Designing a minibinder for an Acinetobacter phage head morphogenesis protein

A tryptophan, set among tyrosines and valines, marked the binding site on the target, a phage head morphogenesis protein from Acinetobacter. All structures and changes in binding described here were computed rather than measured.

Target sequence: MNEDEIQQALIDLLTQHNAYLQRLSSSAVNELLVRFDSVTSEALGQLLQQMNDLEDAELAILMSGRYTTPTLKQIQISINDLQQSISVQLPEIMTASSVALTAYEAAYIYRIADKKAPAIDGESLYKQVKRKPYAGGQLVDQIFPNIAQHLRKKIEYVVRDGISNGQTNQQIIQRIKGTKRLKYADGLLNESRNHIDAEVRTARAHVSSVVYSDTWKALGFDYVRDVATLDGRTSLYCASIDGRIQKADGTQKKPPYHRRCRTVQVGCDETGSLSGLRPFVADGRPVRNIPKDERSGKIGQVNANETYAKWFARQDKTFQLNMLGKTRYELYKSGGFTIDKFVDPLSGTKFTIAELRQMDQQAFKELAL

Starting binder, 77 residues: DDDEDELVAILIFLIRLGPPSVQEKLAKKKAKNPKDLVKNFIKVLMEEILDSDDDDDDGIEFYQNFWIGQVILKKLS

Predicted structure:
């Protein structure tokens, strides 16, 4: 293609409304959170009314140690109805968005594989993705039932605890909803909102990971290399596995390795060699939160083959200490620990300080930890 | 040439189904040949990766497509 043909192809793309918005994770999360907020707001209004209807005699019974009254049973029914609303309505939104994503991702594979593919059925492909566990054994269909059950249990506890301790109905609702001053970050509902965001993004990364594995095979690669993000927000597990080479034979481990995982896989040969440069941010803040006059000292590129462990070893004390915390930093600098020793390679979880002490009591004694 | 045309088709497909912000930035850059287009693609994605955080929609897609672009550039060289 020449310059005019390239420019015309790019112009033609700009005039197309695309399926891009329909497959966005934030569009799916926003729609889910709008529905979550709607059903929880209705349930909290109903709960407040029912708590206001508790008679003094019922309150005395509950405060004396009895577990139920007629009005409390109605309150429990309303909390259970909230659980059912979440468990039914949110999966419907998730399914519609995920079908659009799998249709997009499948079109991508067929384009690369020279287009003899059958008609794309995003619903059928999404059903196959749902059968594959991810992020330590999770299944997509478990997300909303688990969130709903967790929220129901916490609301029931707060209501019972608040009544037995003589809290006002406003205090009880405030524990659930949170305070306006803190932008509701201190409420139970905010915890559920954060779980929805994290779980939905992780599940959609799972969809993409399955598809991109096939993309690398279509480009002629028999191996993949794990490529983590070079910054202060990367998990210790992903930092420890950065640069890992696996045969792409269907048995390889695939990201997402944990919630909010940003690790990708890149096609390579058996040497794992990558071309070009990779970006880094020597800070725990996203770039937009770094003052502009500090960015040139914190942002850069390194050889694509430089691993997180090698890059991390060259960072200053402030960065290393913020990433590891005090005890693990001392073990790293003076105790003979490398990044990979802080993580259980089987589970992918960070060893606790107690587990690390048990692994090397002498290092802890020598460092007065 | 058939291999080059295939790689360019992959690149255009990535751009077509990708974010409008990337499409708009690429349309404003001159590219004399497919190699220049892929270099521009990598550069734009680098900017987007650096501006991304954990909650941004496209961070993983930018990162994956950045690496696909690097592979395409190598194959065009």
């Amino acid at each position: 293609m020449n310059e005019d043909e390239i420019q015309q192809a790019l112009i033609d793309l700009l005039t197309q409304h695309n399926a891009y918005l329909q497959r966005l994770s934030s569009s799916a999360v926003n729609e889910l959170l709008v529905r979550f907020d709607s059903v929880t707001s209705e349930a909290l209004g109903q709960l407040l009314q029912q708590m206001n209807d508790l008679e003094d005699a019922e309150l005395a019974i509950l405060m004396s140690g009895r577990y139920t009254t007629p009005t409390l049973k109605q309150i429990q029914i309303s909390i259970n109805d909230l659980q059912q609303s979440i468990s039914v309505q949110l999966p419907e939104i998730m399914t519609a968005s995920s079908v659009a994503l799998t249709a997009y991702e499948a079109a991508y594979i067929y384009r690369i594989a020279d287009k003899k593919a059958p008609a794309i059925d995003g619903e059928s492909l999404y059903k196959q993705v749902k059968r594959k566990p991810y992020a330590g054994g999770q299944l997509v269909d478990q997300i909303f039932p688990n969130i709903a059950q967790h929220l129901r249990k916490k609301i029931e506890y707060v209501v019972r605890d608040g009544i037995s301790n003589g809290q006002t109905n406003q205090q009880i609702i405030q524990r659930i909803k949170g305070t306006k001053r803190l932008k509701y970050a201190d409420g139970l509902l905010n915890e559920s909102r954060n779980h929805i965001d994290a779980e939905v993004r992780t599940a959609r990364a799972h969809v993409s990971s399955v598809v991109y594995s096939d993309t690398w095979k279509a480009l002629g690669f028999d191996y993949v290399r794990d490529v983590a993000t070079l910054d202060g927000r990367t998990s210790l597990y992903c930092a420890s596995i950065d640069g890992r080479i696996q045969k792409a034979d269907g048995t390889q481990k695939k990201p997402p390795y944990h919630r909010r995982c940003r690790t990708v896989q890149v096609g390579c040969d058996e040497t794992g060699s990558l071309s070009g440069l990779r970006p880094f941010v020597a800070d725990g803040r996203p770039v937009r939160n770094i003052p502009k006059d500090e960015r040139s000292g914190k942002i850069g590129q390194v050889n694509a083959n430089e691993t997180y462990a090698k890059w991390f070893a060259r960072q200053d004390k402030t960065f290393q200490l913020n990433m590891l915390g005090k005890t693990r930093y001392e073990l790293y600098k003076s105790g003979g620990f490398t990044i990979d020793k802080f993580v259980d390679p089987l589970s992918g979880t960070k060893f606790t300080i107690a587990e690390l002490r048990q692994m090397d009591q002498q290092a802890f004694k020598e460092l007065a930890l | 040439d058939d291999d080059e045309d295939e790689l360019v088709a992959i690149l255009i497909f990535l751009i077509r189904l990708g974010p409008p912000s990337v499409q708009e930035k690429l349309a404003k850059k001159k590219a004399k040949n497919p190699k220049d287009l892929v270099k521009n693609f990598i550069k734009v994605l680098m900017e987007e990766i650096l501006d991304s955080d954990d909650d941004d929609d496209d961070g993983i897609e930018f990162y994956q497509n950045f690496w696909i672009g690097q592979v395409i550039l190598k194959k065009l060289s």

That tryptophan, target Trp216, lay against the binder's fourth helix. The binder's first two helices met the target's N-terminal region, and an acidic loop faced target arginines. Each variant was made from the best design so far, called the parent sequence.

1. The D57W, D58F, E61K variant's predicted binding roughly paralleled that of the parent sequence. In the binder's acidic loop, Asp57 had formed a salt bridge with target Arg201 and a hydrogen bond to Ser26; tryptophan instead lay against target Ser25, Leu101 and Ser208. On binder helix 4, Phe58 reached target Ser25, while Lys61 paired with target Glu105 and hydrogen-bonded to Tyr212. Gains and losses may have cancelled, and the parent was kept.

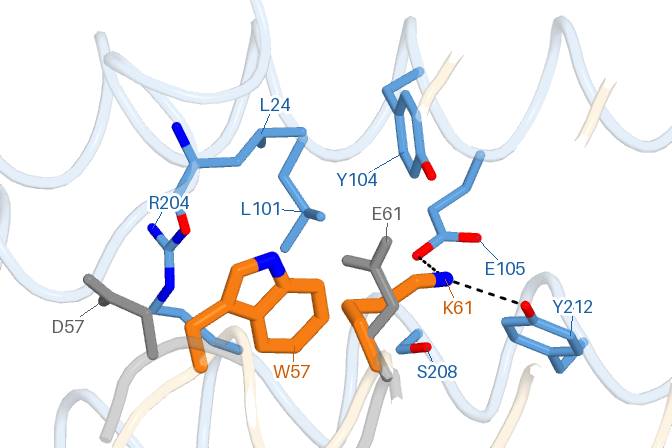
D57W and E61K near target Leu101, Glu105, Ser208 and Tyr212, with old side chains gray, new ones orange and target residues blue. Each close-up shows one of several predicted models, with close polar atoms joined by dashes; the text goes by what most predictions agree on, which may be fewer bonds.

2. When F13L, Q23M and Y63F were introduced, the predicted verdict for binding was impairment. On binder helix 4, Phe63 stayed against target Val227, Ala228, Thr229 and Val264 but, lacking tyrosine's hydroxyl, lost the hydrogen bond to the Ala228 backbone. Its contact with target Pro279 also went. Binder Leu13 still touched target Tyr108, and Met23 gained packing against target Leu13 and Leu14. The missing hydroxyl was a plausible cause, though never tested alone.

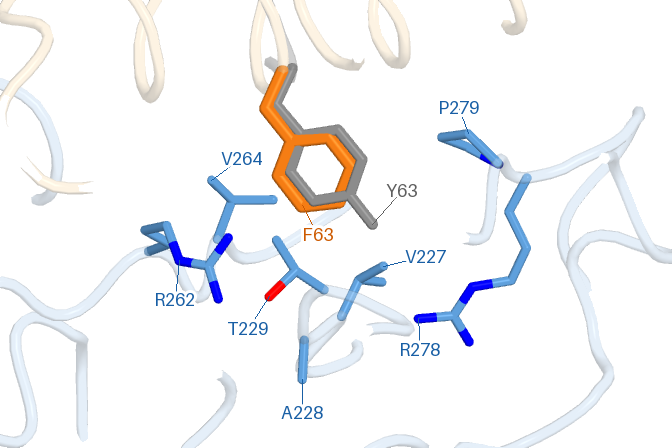
Y63F among target Val227, Ala228, Thr229, Val264 and Pro279.

3. The R16Q, D56P, V71Y variant, built from the same parent sequence, was predicted to be a far weaker binder. It could not be placed reliably, so only the old contacts offered clues. Binder Arg16 had touched target Leu13 and hydrogen-bonded to Gln16, while binder Val71 had rested against target Trp216 and Phe221. Tyrosine may have crowded those rings, or proline may have constrained the acidic loop.

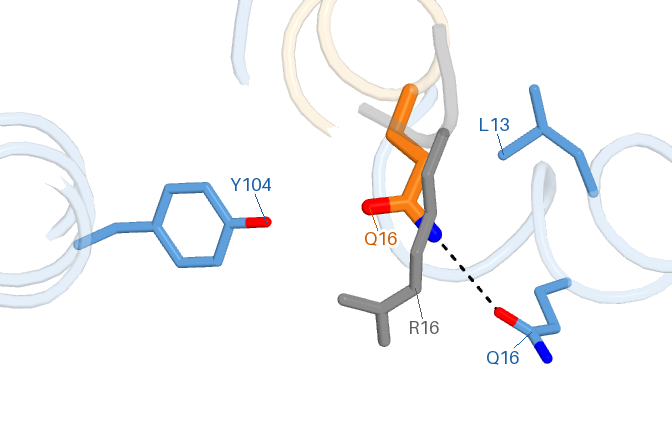
R16Q beside target Leu13, Gln16 and Tyr104.

4. Carrying I12F and F13Q, the binder about matched the parent sequence in modelled binding. On helix 1, Ile12 had only grazed target Ala9, whereas the larger phenylalanine covered Met1 and Ala9. Binder Gln13 preserved the contact with target Tyr108 and added Arg111. A gain at one position could have masked a loss at the other, and neither mutation was kept at this stage.

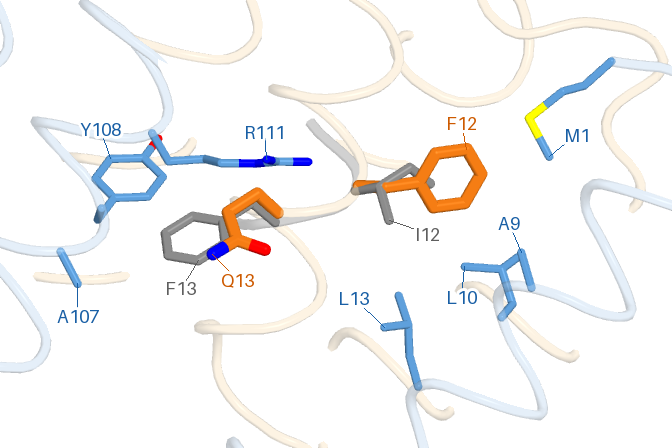
I12F and F13Q with target Met1, Ala9, Tyr108 and Arg111.

5. The P20D, E24M, I60Y variant's computed binding fell far below that of the parent sequence, and no dependable complex emerged. On binder helix 2, Pro20 had lain against target Tyr20, and Glu24 against target Leu14; on helix 4, Ile60 had met target Arg262. Proline rings pack well on aromatic faces, so a charged aspartate may have been a poor substitute, although the bulkier Tyr60 could also have interfered.

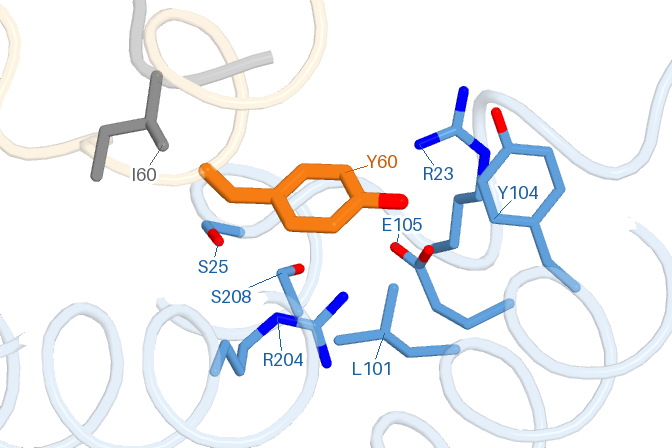
I60Y, laid onto the parent's pose, near target Arg23, Leu101, Tyr104 and Arg204.

6. With I10M, I15S and Y63D introduced, the prediction was severe impairment of binding, with no trustworthy placement. On binder helix 1, Ile10 had contacted target Ile112 and Leu219, and Ile15 had contacted target Leu10 and Leu13. Serine offered those leucines little nonpolar surface, and binder Asp63 put a charge where a ring had lain against target valines. Either change could have been costly.

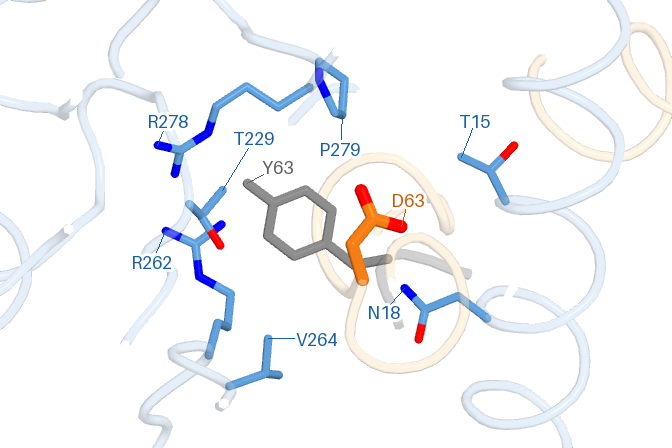
Y63D with target Thr229, Arg262, Val264 and Pro279.

7. The L50F, F66L variant was built from the still unchanged parent sequence and was computed to bind far more weakly. Leu50, on binder helix 3, had fitted against target Val287 and Ile299, and Phe66, on helix 4, against target Pro279. Crowding at the first position or loss of the ring at the second might explain this, but the modelled arrangement was too uncertain to tell.

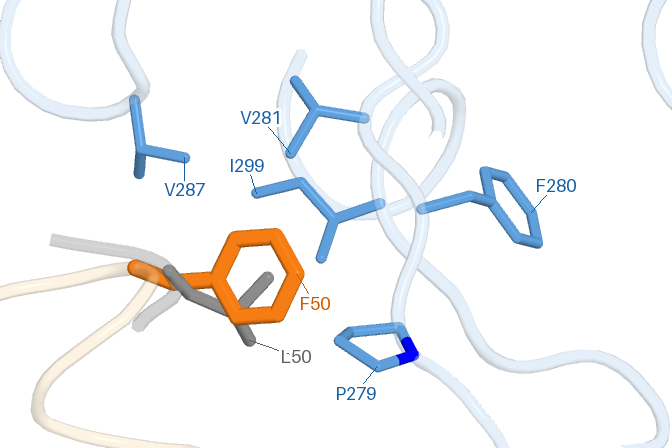
L50F, laid onto the parent's pose, near target Val281, Val287 and Ile299.

8. Carrying M46F, D57E and W67F, the binder far outperformed the parent sequence in predicted binding. On helix 4, Phe67 kept tryptophan's contacts with target Trp216, Val227, Val266 and Arg278, giving up Leu274 and Ala304 for Val264. The smaller ring may have seated more comfortably in this largely hydrophobic pocket. Binder Phe46 met target Pro279 and Gln301, as methionine had, and binder Glu57 retained the salt bridge to target Arg201. Elsewhere, binder Asn65 gained contact with target Tyr212. No mutation could be credited alone, and all three entered the new parent sequence.

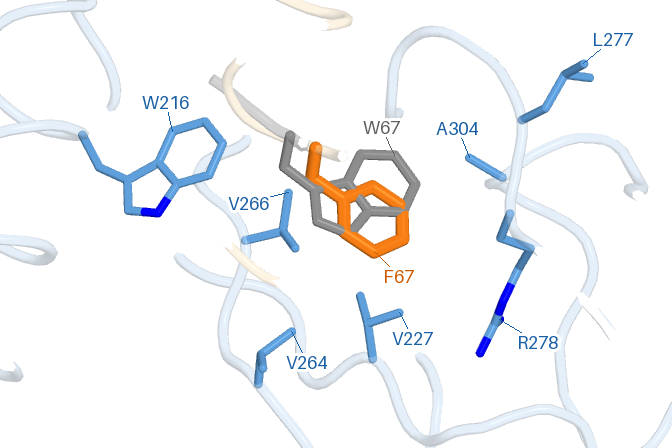
W67F among target Trp216, Val227, Val264, Val266 and Arg278.

9. The E6L, F13Y, L37G variant underperformed the new parent sequence in modelled binding. Binder Phe13 had by now settled among target Tyr104, Tyr108, Ile109 and Val211; tyrosine kept only Val211, perhaps because its hydroxyl fitted poorly. On binder helix 3, glycine removed Leu37's contact with target Ile6 and may have loosened the helix. Binder Leu6 found no consistent partner, and the variant was dropped.

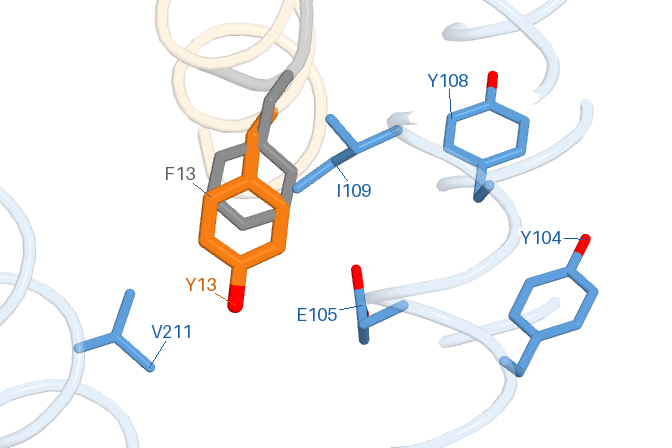
F13Y with target Tyr104, Tyr108, Ile109 and Val211.

10. When I12F and F66Y were introduced, the computed verdict for binding was improvement. Binder Tyr66 kept a ring against target Pro279, reached Leu277 and hydrogen-bonded to Gln301, which phenylalanine's side chain could not do. Binder Phe12 engaged target Met1, Ala9 and Leu10, where isoleucine had made no lasting contact. Both mutations plausibly helped by extending the interface, and both were carried forward.

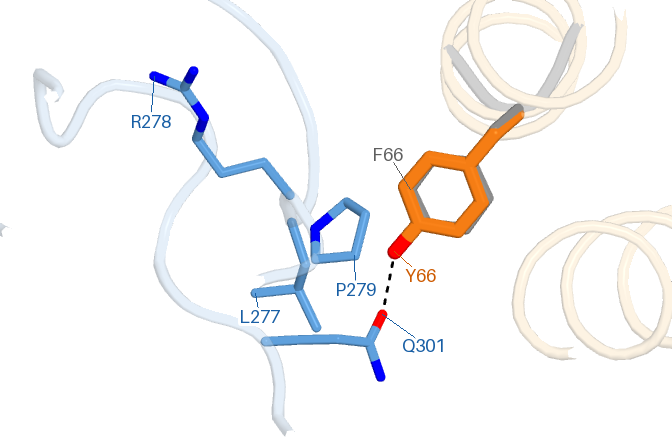
F66Y beside target Leu277, Arg278, Pro279 and Gln301.

11. The E6K, L17M, E24Y variant, built from that updated parent sequence, was predicted to be the stronger binder. On helix 1, Glu6 had touched target Ala113; lysine lay against Ile112 and formed a salt bridge with Asp114, suggesting a better charge match. The binder's flexible Met17 kept the backbone hydrogen bond to target Arg23 and exchanged contact with Ala19 for Leu101 and Tyr104. Binder Tyr24 merely brushed target Leu14, where glutamate had packed. All three were retained, their separate effects unresolved.

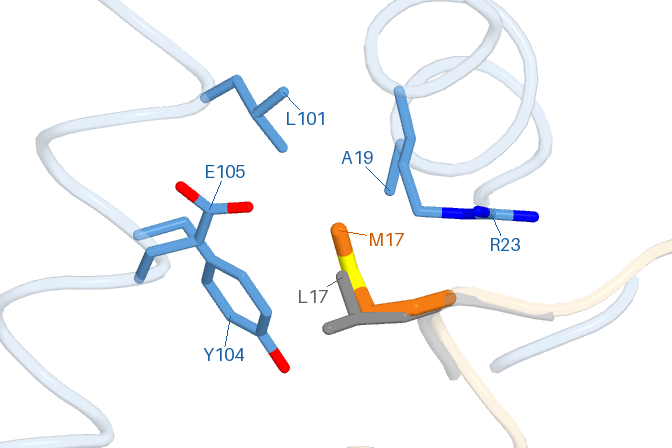
L17M near target Ala19, Arg23, Leu101 and Tyr104.

12. Carrying F13N, A27T and Q64V, the binder greatly underperformed the parent sequence in predicted binding. Phe13 had spanned target Tyr104, Glu105, Tyr108 and Val211, but the small, polar asparagine touched only Tyr108. On binder helix 4, Val64 still met target Tyr212 and Val264 but lost glutamine's hydrogen bond to the Gln265 backbone. Binder Thr27 preserved alanine's contacts, making the other two mutations likelier causes.

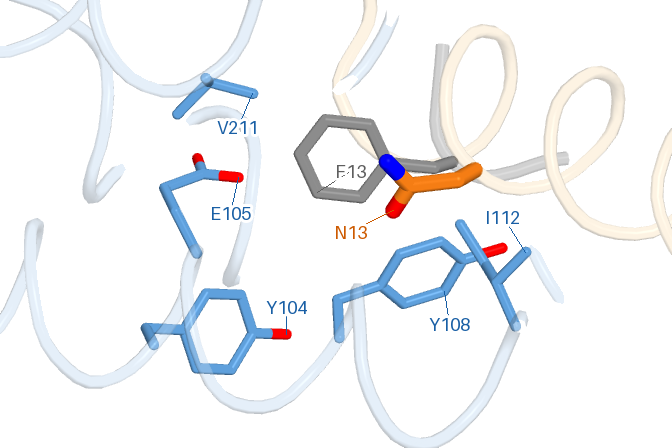
F13N with target Tyr104, Glu105, Tyr108 and Val211.

13. The F13I, F67L variant's expected binding fell far short of the parent sequence's, and no reliable bound arrangement was found. Binder Phe13 had adjoined target Tyr104 and Tyr108, and Phe67 had occupied the pocket at target Trp216. Both replacements were nonpolar, so ring shape or size probably mattered in at least one position.

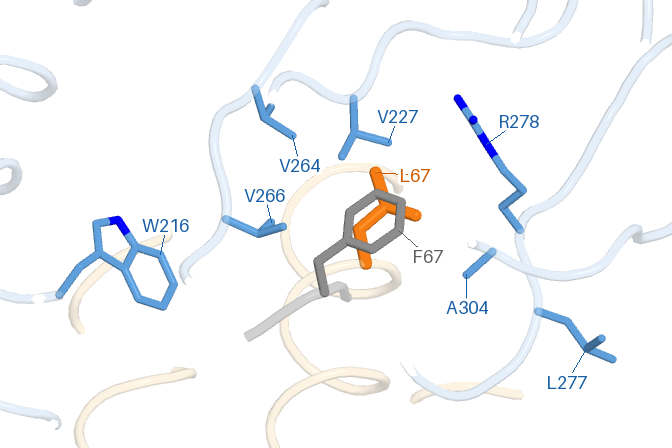
F67L among target Trp216, Val227, Val264 and Val266.

The best design overall was variant 11, which carried E6K, I12F, L17M, E24Y, M46F, D57E, F66Y and W67F and was predicted to bind far better than the starting binder.

Final sequence: DDDEDKLVAILFFLIRMGPPSVQYKLAKKKAKNPKDLVKNFIKVLFEEILDSDDDDEDGIEFYQNYFIGQVILKKLS

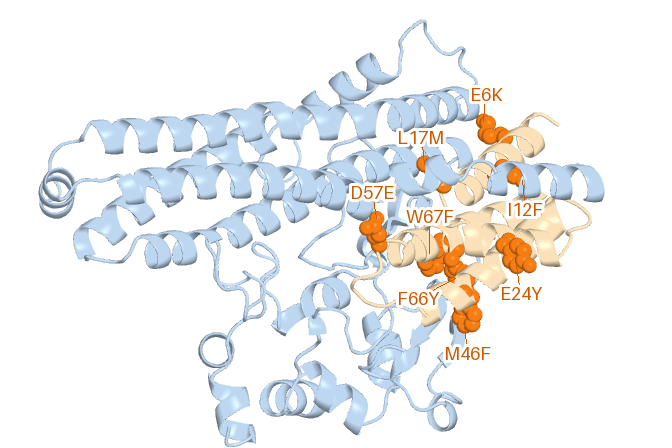
The final complex, with the target pale blue, the binder pale orange and side chains differing from the start as orange spheres.

Because mutations came in groups, the preferences at single positions remained inferences. On binder helix 4, the predictions favored phenylalanine at 67 and compact nonpolar residues at 68 and 71 around target Trp216, with Tyr63, Gln64 and Tyr66 combining packing with hydrogen bonds. On helix 1, they favored aromatic rings at 12 and 13, hydrophobic residues at 10, 15 and 17, and lysine at 6 facing target Asp114. Binder Phe46 and Leu50 supplied further nonpolar contact, while acidic residues at 53, 54, 55 and 57 complemented target arginines. The predictions generally disfavored combinations that removed hydrogen bonds to the target backbone, made hydrophobic contact residues small or polar, or put bulky rings at binder positions 50, 60 or 71.